Nanobody design against the molybdopterin synthase sulfur carrier subunit

The target is the molybdopterin synthase sulfur carrier subunit from Euryarchaeota.

Target sequence: MSVKIRFFARFRELLGTDVLATPAPGMTLSGLVKDVAGENKEGYDAIFDEQGAFREFVILMRNTKRVDTADAEKILVTDGDEVAVFPPVAGG

Starting nanobody, numbered sequentially along the chain: EVKLVESGGGLVQPGGSLRLSCAASGFFARYYENAWYRQTPGKQRDLVADIDTSGSTNYGDSVKGRFTISRDNTKNTVYLQMNSLKPEDTAVYYCTAKSRVIRNGRPPERSWGQGTQVTVSS

The two are predicted to dock like this:
Amino acid sequence: MSVKIRFFARFRELLGTDVLATPAPGMTLSGLVKDVAGENKEGYDAIFDEQGAFREFVILMRNTKRVDTADAEKILVTDGDEVAVFPPVAGG
Amino acid sequence: EVKLVESGGGLVQPGGSLRLSCAASGFFARYYENAWYRQTPGKQRDLVADIDTSGSTNYGDSVKGRFTISRDNTKNTVYLQMNSLKPEDTAVYYCTAKSRVIRNGRPPERSWGQGTQVTVSS
Repeated sequence: MSVKIRFFARFRELLGTDVLATPAPGMTLSGLVKDVAGENKEGYDAIFDEQGAFREFVILMRNTKRVDTADAEKILVTDGDEVAVFPPVAGG
Repeated sequence: EVKLVESGGGLVQPGGSLRLSCAASGFFARYYENAWYRQTPGKQRDLVADIDTSGSTNYGDSVKGRFTISRDNTKNTVYLQMNSLKPEDTAVYYCTAKSRVIRNGRPPERSWGQGTQVTVSS
């Protein structure tokens, strides 16, 4: 299975613009983002708090649709998914 | 940045034991493939043991049953327990971590520690 993750703004600086991952079947959306971000502790800490939850106002997109971060642990990734992770932005 | 620092090497008699430690910083070791390699003078680096993100392990034939790789996620540290050491185990031992993803089109790279000397001699 192949899934693309894109990081934006300061997350891009820490984790790269485009990441291609090959998760095993059963991987959750939140688990995938943790796996990719955990390769850079500063990047992981920018996205997740000490309890492993997404920080407030992190924006998560799956296949161009916004996903509530509270639901990310219940959503399984599928082959060809495109995930985008944005930091909070002012206005817009 | 990915940093790996080995410790625990030294001089030991045949039949003895050593435990190598590898402190990881800048990343969480549990999200990488972690592996120990060793190199003797004039030879290429050989895989000794690896442990993947699920905790599944693999060993080189010459060390099976004598060496054990493990990882302590709380301490972000990878270990190599070496028992029943033989003179042929004498080498520089390297801790490594290999990324599991392609970033910005670049294939996964293996990061290497500086190495720690293990000498098994009577």

All structures and effects on binding are computed by a model, not measured.

The first variant is Tyr32His, in the binder's CDR1. In simulations of the complex it binds far less favorably than the template, meaning the best design so far, here the starting one. Tyr32 lies against target Glu39 and hydrogen-bonds to its backbone. The smaller, more polar histidine may cover that residue poorly, but the variant cannot be placed reliably, so its contacts are unknown.

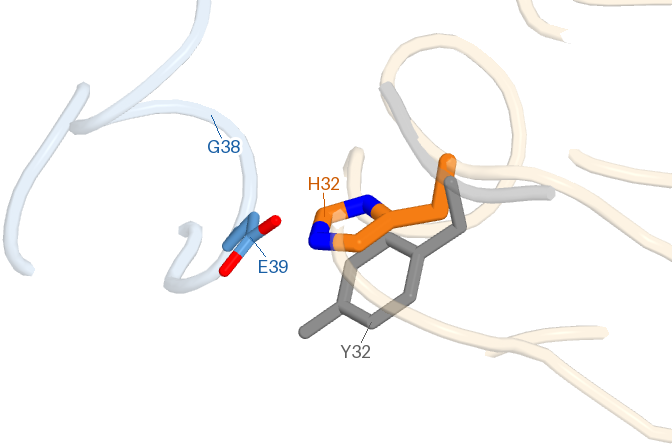
Tyr32His overlaid on the template's pose near target Gly38 and Glu39, with the old side chain gray, the new one orange and target residues blue. Throughout, dashed lines are the polar contacts of just the one model drawn; the description keeps to bonds found in a majority of the models.

Tyr31Phe, also in CDR1, is predicted to be much weaker than the template. Tyr31 rests on Lys34, Asp35 and Gly38 of a target helix. Only a hydroxyl is removed, which suggests that a polar tip suits this charged patch, though the variant has no dependable pose to confirm it.

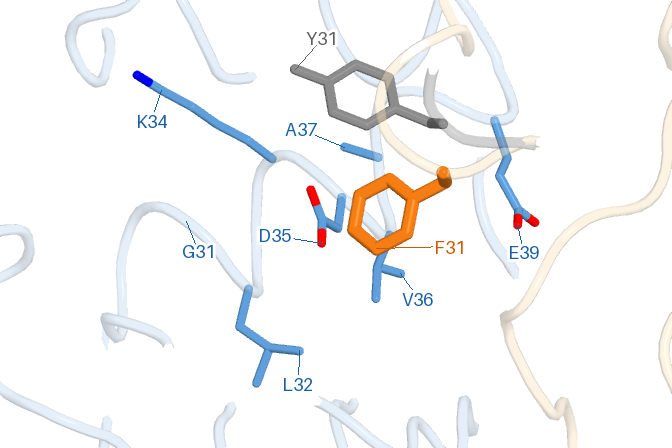
Tyr31Phe overlaid on the template's pose, beside target Lys34, Asp35 and Glu39.

Gly26Glu + Tyr32Phe, both in CDR1, likely makes a tighter binder, and becomes the template. Glu26 keeps the glycine's main-chain hydrogen bond to target Lys41. Phe32 still lies against target Glu39 but gives up the hydrogen bond to its backbone. That bond is apparently dispensable, although this variant alone cannot assign the gain to either mutation.

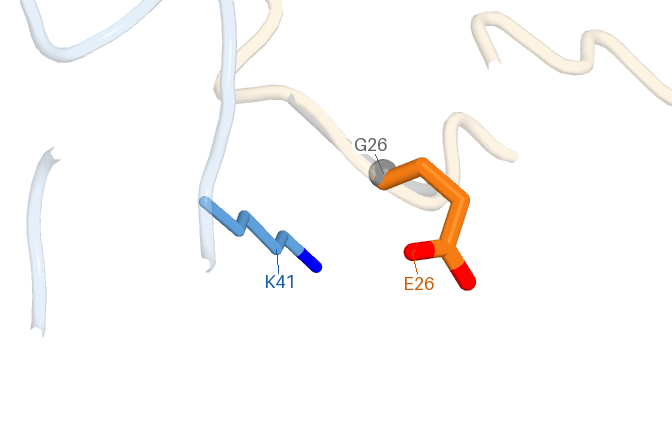
Gly26Glu beside target Lys41.

Carrying Phe27Val + Arg100Lys, the binder is predicted to be severely impaired relative to the template. Phe27 in CDR1 leans on target Glu39, and the backbone of Arg100 in CDR3 hydrogen-bonds to the same residue. The model finds no trustworthy arrangement for the variant, so the cost could lie in the lost ring, the lost guanidinium group or both.

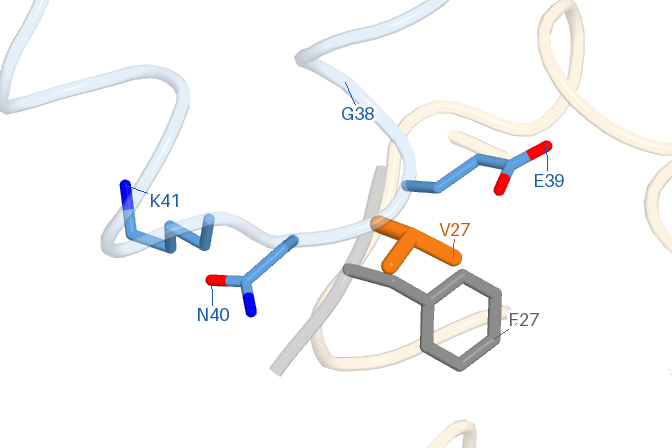
Phe27Val with target Gly38, Glu39, Asn40 and Lys41.

If the binder takes on Ser99Tyr + Ile102Leu in CDR3, its engagement with the target will likely be greatly impaired. In the template, Ser99 hydrogen-bonds to target Glu39, while Ile102 touches target Leu20 and pairs with its backbone. Tyrosine may crowd the serine's site, or leucine may suit the strand-like pairing less than a beta-branched residue does. The variant's placement is too uncertain to decide.

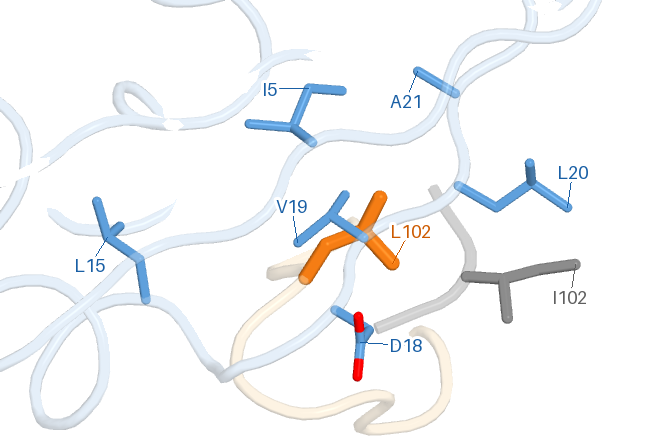
Ile102Leu overlaid on the template's pose, along target Asp18, Val19, Leu20 and Ala21.

In terms of binding the target, Val101His in CDR3 presumably makes the binder superior to the template, and it is carried forward. Valine offers only nonpolar contact, with target Val19 and Ala21. Histidine keeps Val19 and reaches the target helix, touching Val36 and hydrogen-bonding to Asp35. A ring with polar nitrogens seems to suit a site where hydrophobic residues border an acid, even though binder Ser99 loses its bond to target Glu39.

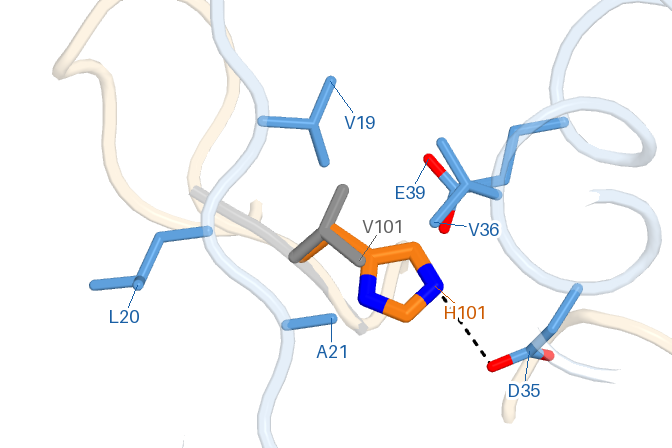
Val101His among target Val19, Ala21, Asp35 and Val36.

The Glu26Leu + His101Val variant binds far less favorably than the template in simulation. Leu26 loses the main-chain bond to target Lys41 and only grazes that region. Val101 returns to target Val19 and Ala21, giving up Asp35 and Val36. Binder Ser99 regains its bond, but Tyr31 leaves target Lys34, and Arg100 loses its salt bridge to target Asp35 and its backbone bond to Glu39. Removing the histidine probably accounts for part of a loss that spreads across both loops.

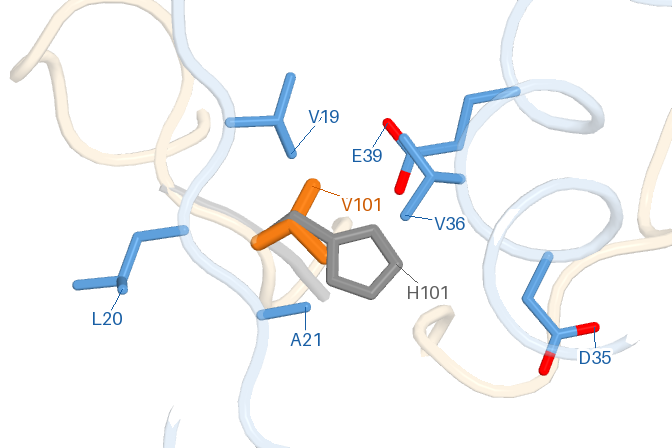
His101Val among target Val19, Ala21, Asp35 and Val36.

Against the template, Phe27Gln + Tyr31Thr is computed to be much weaker. Gln27 still meets target Glu39, and Thr31 keeps target Asp35 and Gly38 but falls short of Lys34. Target Glu39 also trades its bond with the backbone of binder Arg100 for one with Ser99. Smaller polar side chains probably cover the helix less well than rings do, though the two mutations cannot be separated.

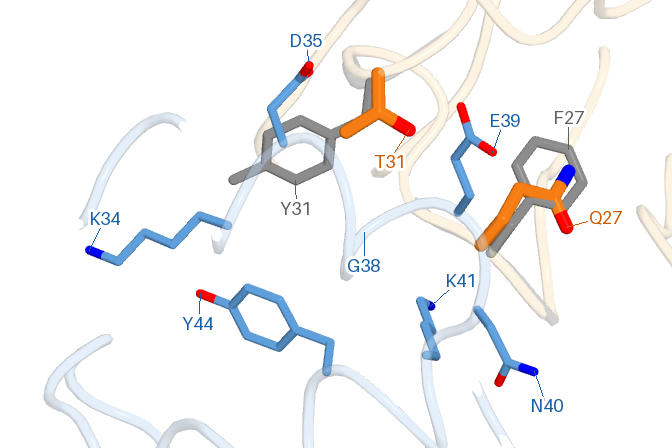
Phe27Gln + Tyr31Thr along target Lys34, Asp35, Gly38 and Glu39.

Tyr31Gln + Phe32His likely makes a far looser binder than the template. Gln31, like threonine, holds target Asp35 and Gly38 while losing Lys34. His32 stays against target Glu39, which binder His101 now touches too. Either mutation could be responsible, since changing Tyr31 and placing histidine at 32 each fare badly alone in the starting design.

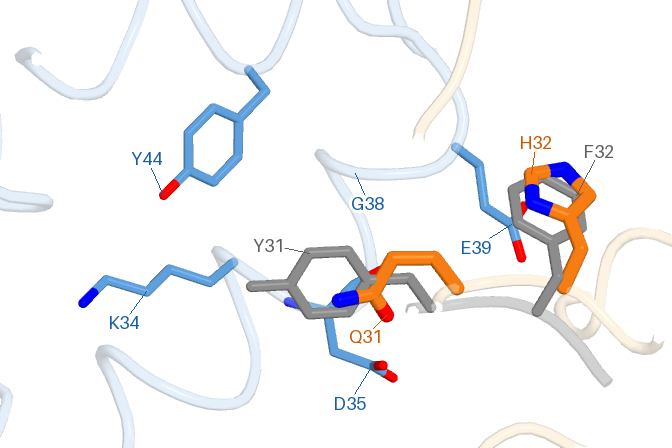
Tyr31Gln + Phe32His facing target Lys34, Asp35, Gly38 and Glu39.

With Tyr31Leu + Asn104Ile, the binder is heavily impaired in modelled binding. Leu31 also misses target Lys34, so hydrophobicity alone does not seem to replace the tyrosine. In CDR3, Asn104 touches target Gly16 and hydrogen-bonds to the backbone of Thr17 and Asp18. Isoleucine lies against Asp18 and keeps the main-chain pairing with it, but its side chain cannot hydrogen-bond. Binder Arg100 and Arg103 also lose bonds to target Glu39 and Val36, respectively.

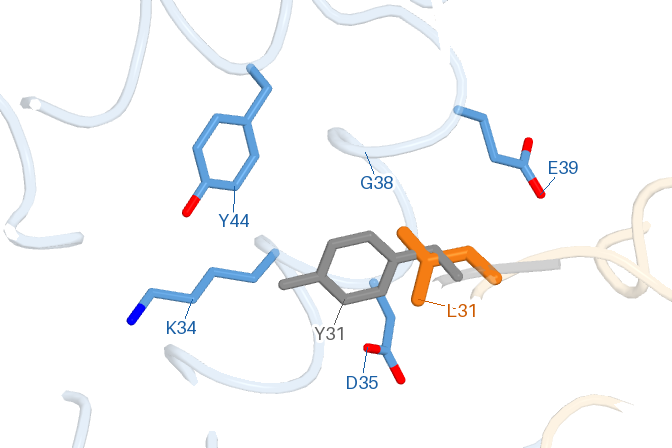
Tyr31Leu near target Lys34, Asp35 and Gly38.

If the binder adopts Phe28Tyr + Arg103Val, its engagement will likely be impaired. Tyr28 in CDR1 keeps the phenylalanine's contacts with target Gly38, Lys41 and Tyr44 and adds a hydrogen bond to Asp45. Val103 in CDR3 still touches target Val19, but lacks the arginine's salt bridge to Glu39 and its bonds to the backbone of Leu15 and Val36. Those losses plausibly outweigh the new bond; Tyr28 alone is untested.

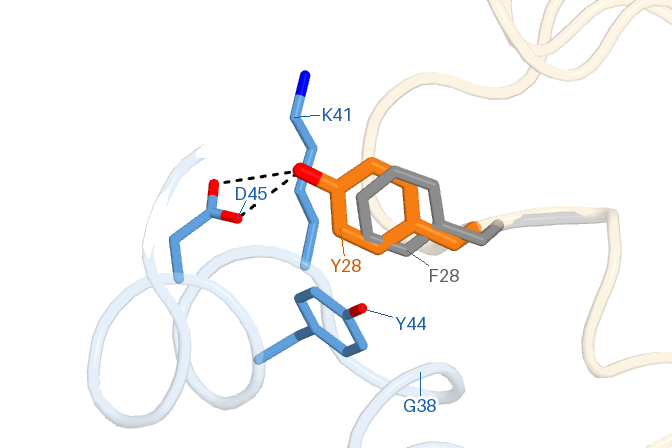
Phe28Tyr with target Gly38, Lys41, Tyr44 and Asp45.

For binding the target, Glu26Gly presumably leaves the binder on par with the template, which keeps Glu26. Both residues bond to target Lys41 through the main chain, so the glutamate side chain appears to add little. This points to Tyr32Phe as the source of the earlier gain from Gly26Glu + Tyr32Phe.

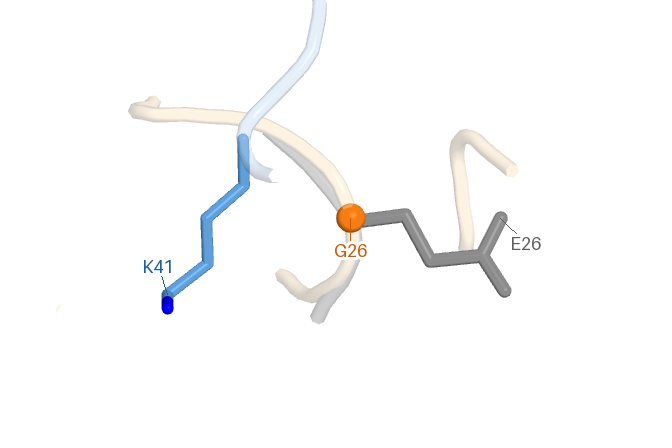
Glu26Gly beside target Lys41.

In the simulated complex, Ile102Asn + Asn104Phe binds much less favorably than the template. Asn102 keeps the backbone pairing with target Leu20 but loses the nonpolar contact. Phe104 rests on target Gly16 and Thr17 without any of the asparagine's hydrogen bonds. Each position seems to receive the chemistry the other needs, and new contacts from binder Ser99 and His101 do not compensate.

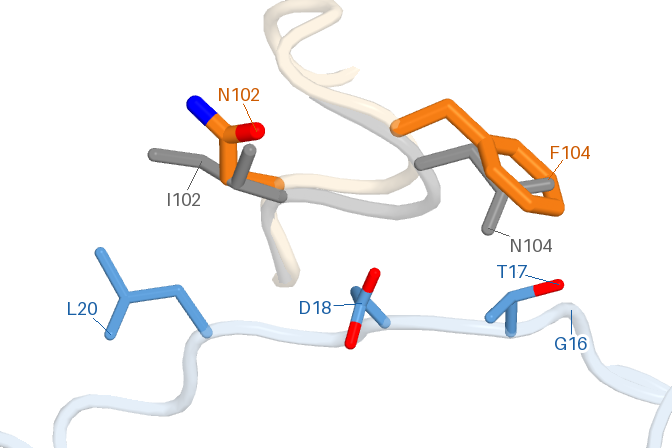
Ile102Asn + Asn104Phe along target Gly16, Thr17, Asp18 and Leu20.

Glu26Gly + Phe27Tyr is predicted to be stronger than the template, and replaces it. Gly26 keeps the bond to target Lys41, Tyr27 leans on target Glu39 as phenylalanine does, and binder His101 gains contact with target Ala21. Since Glu26Gly alone is about neutral, the credit probably belongs to Tyr27. Its hydroxyl shows no new bond to the target, so the contacts leave the gain largely unexplained.

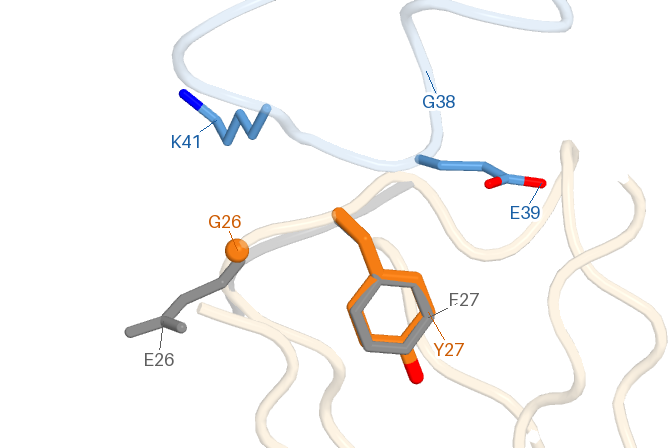
Glu26Gly + Phe27Tyr beside target Gly38, Glu39 and Lys41.

Tyr27His + Asn104Lys likely makes the binder much looser than the template. His27 remains against target Glu39, whereas Lys104 loses the asparagine's hold on target Gly16 through Asp18 and merely brushes Asp18. A positive charge near an aspartate might look attractive, but no salt bridge forms. The lost bonds to the target backbone are the visible cost, and the smaller ring at 27 may add to it.

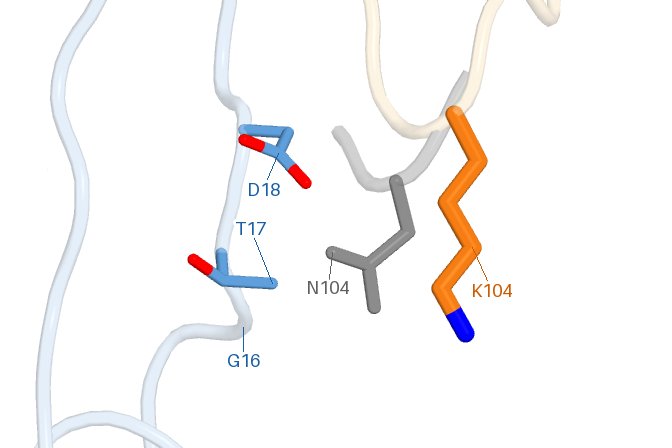
Asn104Lys near target Gly16, Thr17 and Asp18.

Carrying His101Val + Ile102Glu, the binder is expected to be impaired relative to the template. Val101 again gives up target Asp35 and Val36, and binder Asn104 slips off target Gly16. Glu102 retains both the backbone pairing and the side-chain contact with target Leu20. The contacts therefore implicate the missing histidine, although a charge beside that leucine may also cost something.

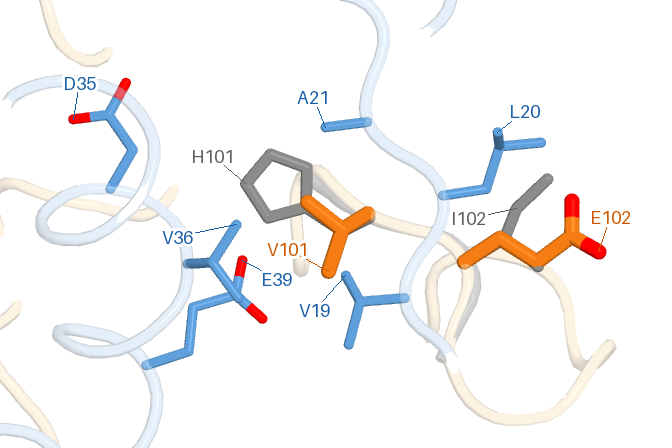
His101Val + Ile102Glu with target Val19, Leu20, Ala21, Asp35 and Val36.

If the binder takes on Phe32Lys + Asn104His, its engagement will likely be sharply reduced. Lys32 touches target Glu39 without forming a salt bridge. His104 preserves much of the asparagine's role, including the bond to target Thr17 and the main-chain pairing with Asp18, but loses the side-chain bond to the Asp18 backbone. These modest changes do not fully explain so large a drop; the loss of a flat nonpolar face at 32 may contribute.

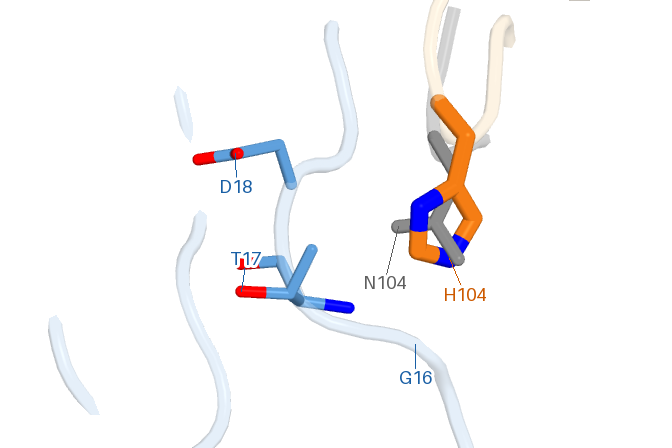
Asn104His near target Gly16, Thr17 and Asp18.

In terms of binding, Tyr27Phe + His101Leu presumably makes the binder far inferior to the template. Phe27 still contacts target Glu39, but undoes an apparent gain. Leu101 fits against target Val19, Ala21, Val36 and Glu39, yet cannot hydrogen-bond to Asp35, which also loses its salt bridge with binder Arg100. Broader nonpolar contact seems a poor exchange for those polar interactions, though both mutations may share the cost.

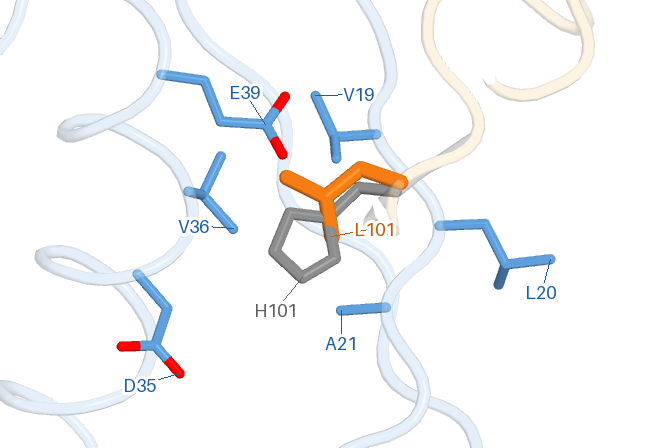
His101Leu among target Val19, Ala21, Asp35, Val36 and Glu39.

In simulations of the complex, His101Lys binds far less favorably than the template. Lysine keeps the histidine's nonpolar contacts and forms salt bridges with target Asp35 and Glu39. However, binder Arg100 loses its own bonds to those same acids, so the lysine may simply displace its neighbor while paying to immobilize and desolvate a flexible, charged chain. The bond from binder Ser99 to target Glu39 returns, as it does in many of the variants predicted to be weaker.

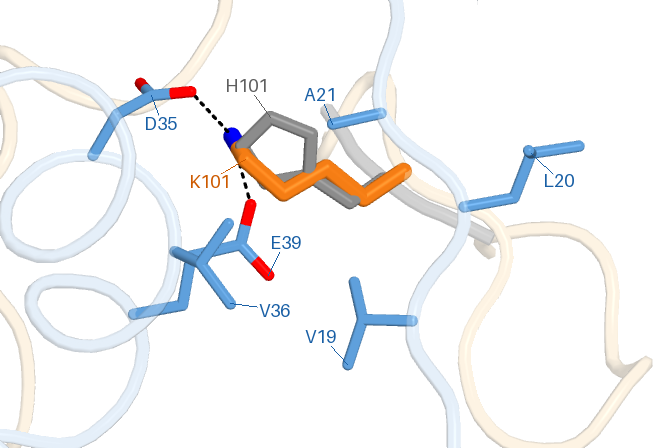
His101Lys among target Val19, Ala21, Asp35, Val36 and Glu39.

The best design overall is the template established by Glu26Gly + Phe27Tyr. It differs from the start by Phe27Tyr + Tyr32Phe + Val101His and is predicted to bind far better, with a confidently modelled interface.

Final sequence: EVKLVESGGGLVQPGGSLRLSCAASGYFARYFENAWYRQTPGKQRDLVADIDTSGSTNYGDSVKGRFTISRDNTKNTVYLQMNSLKPEDTAVYYCTAKSRHIRNGRPPERSWGQGTQVTVSS

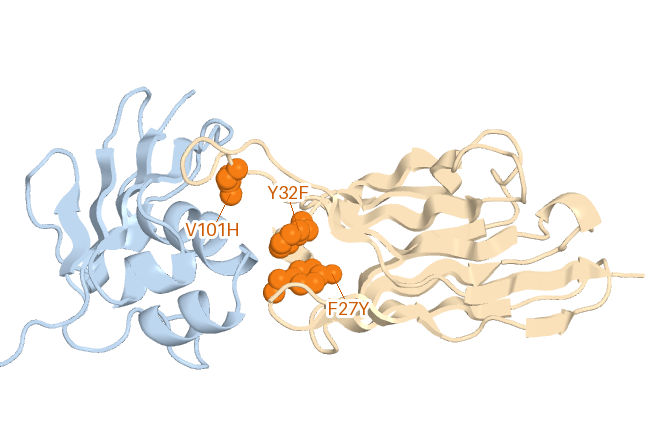
The whole final complex, with the target pale blue, the binder pale orange and the side chains that differ from the start as orange spheres.

The predictions favor a binder whose CDR1 covers the target's helical surface from Lys34 to Tyr44 with aromatic rings: tyrosine at 27 and 31, and phenylalanine at 28 and 32. Every variant that replaces Tyr31 fares much worse, even with phenylalanine. Binder position 26 works through its backbone and accepts glycine or glutamate.

In CDR3 they favor histidine at 101, which combines contact with target Val19, Ala21 and Val36 with a hydrogen bond to Asp35. Around it, binder Arg100 and Arg103 pair with target Asp35 and Glu39, Ile102 lies along target Leu20, and the short amide of Asn104 bonds to the target backbone at Thr17 and Asp18. The case for these surrounding residues, and for Phe28, is less direct, because each is changed only alongside another mutation.

The predictions disfavor variants that put smaller or charged residues in place of the CDR1 rings, aliphatic residues or lysine at 101, or bulkier residues at 104. They also give no reason to pursue the Ser99 hydrogen bond, or a new salt bridge that takes its partner from Arg100.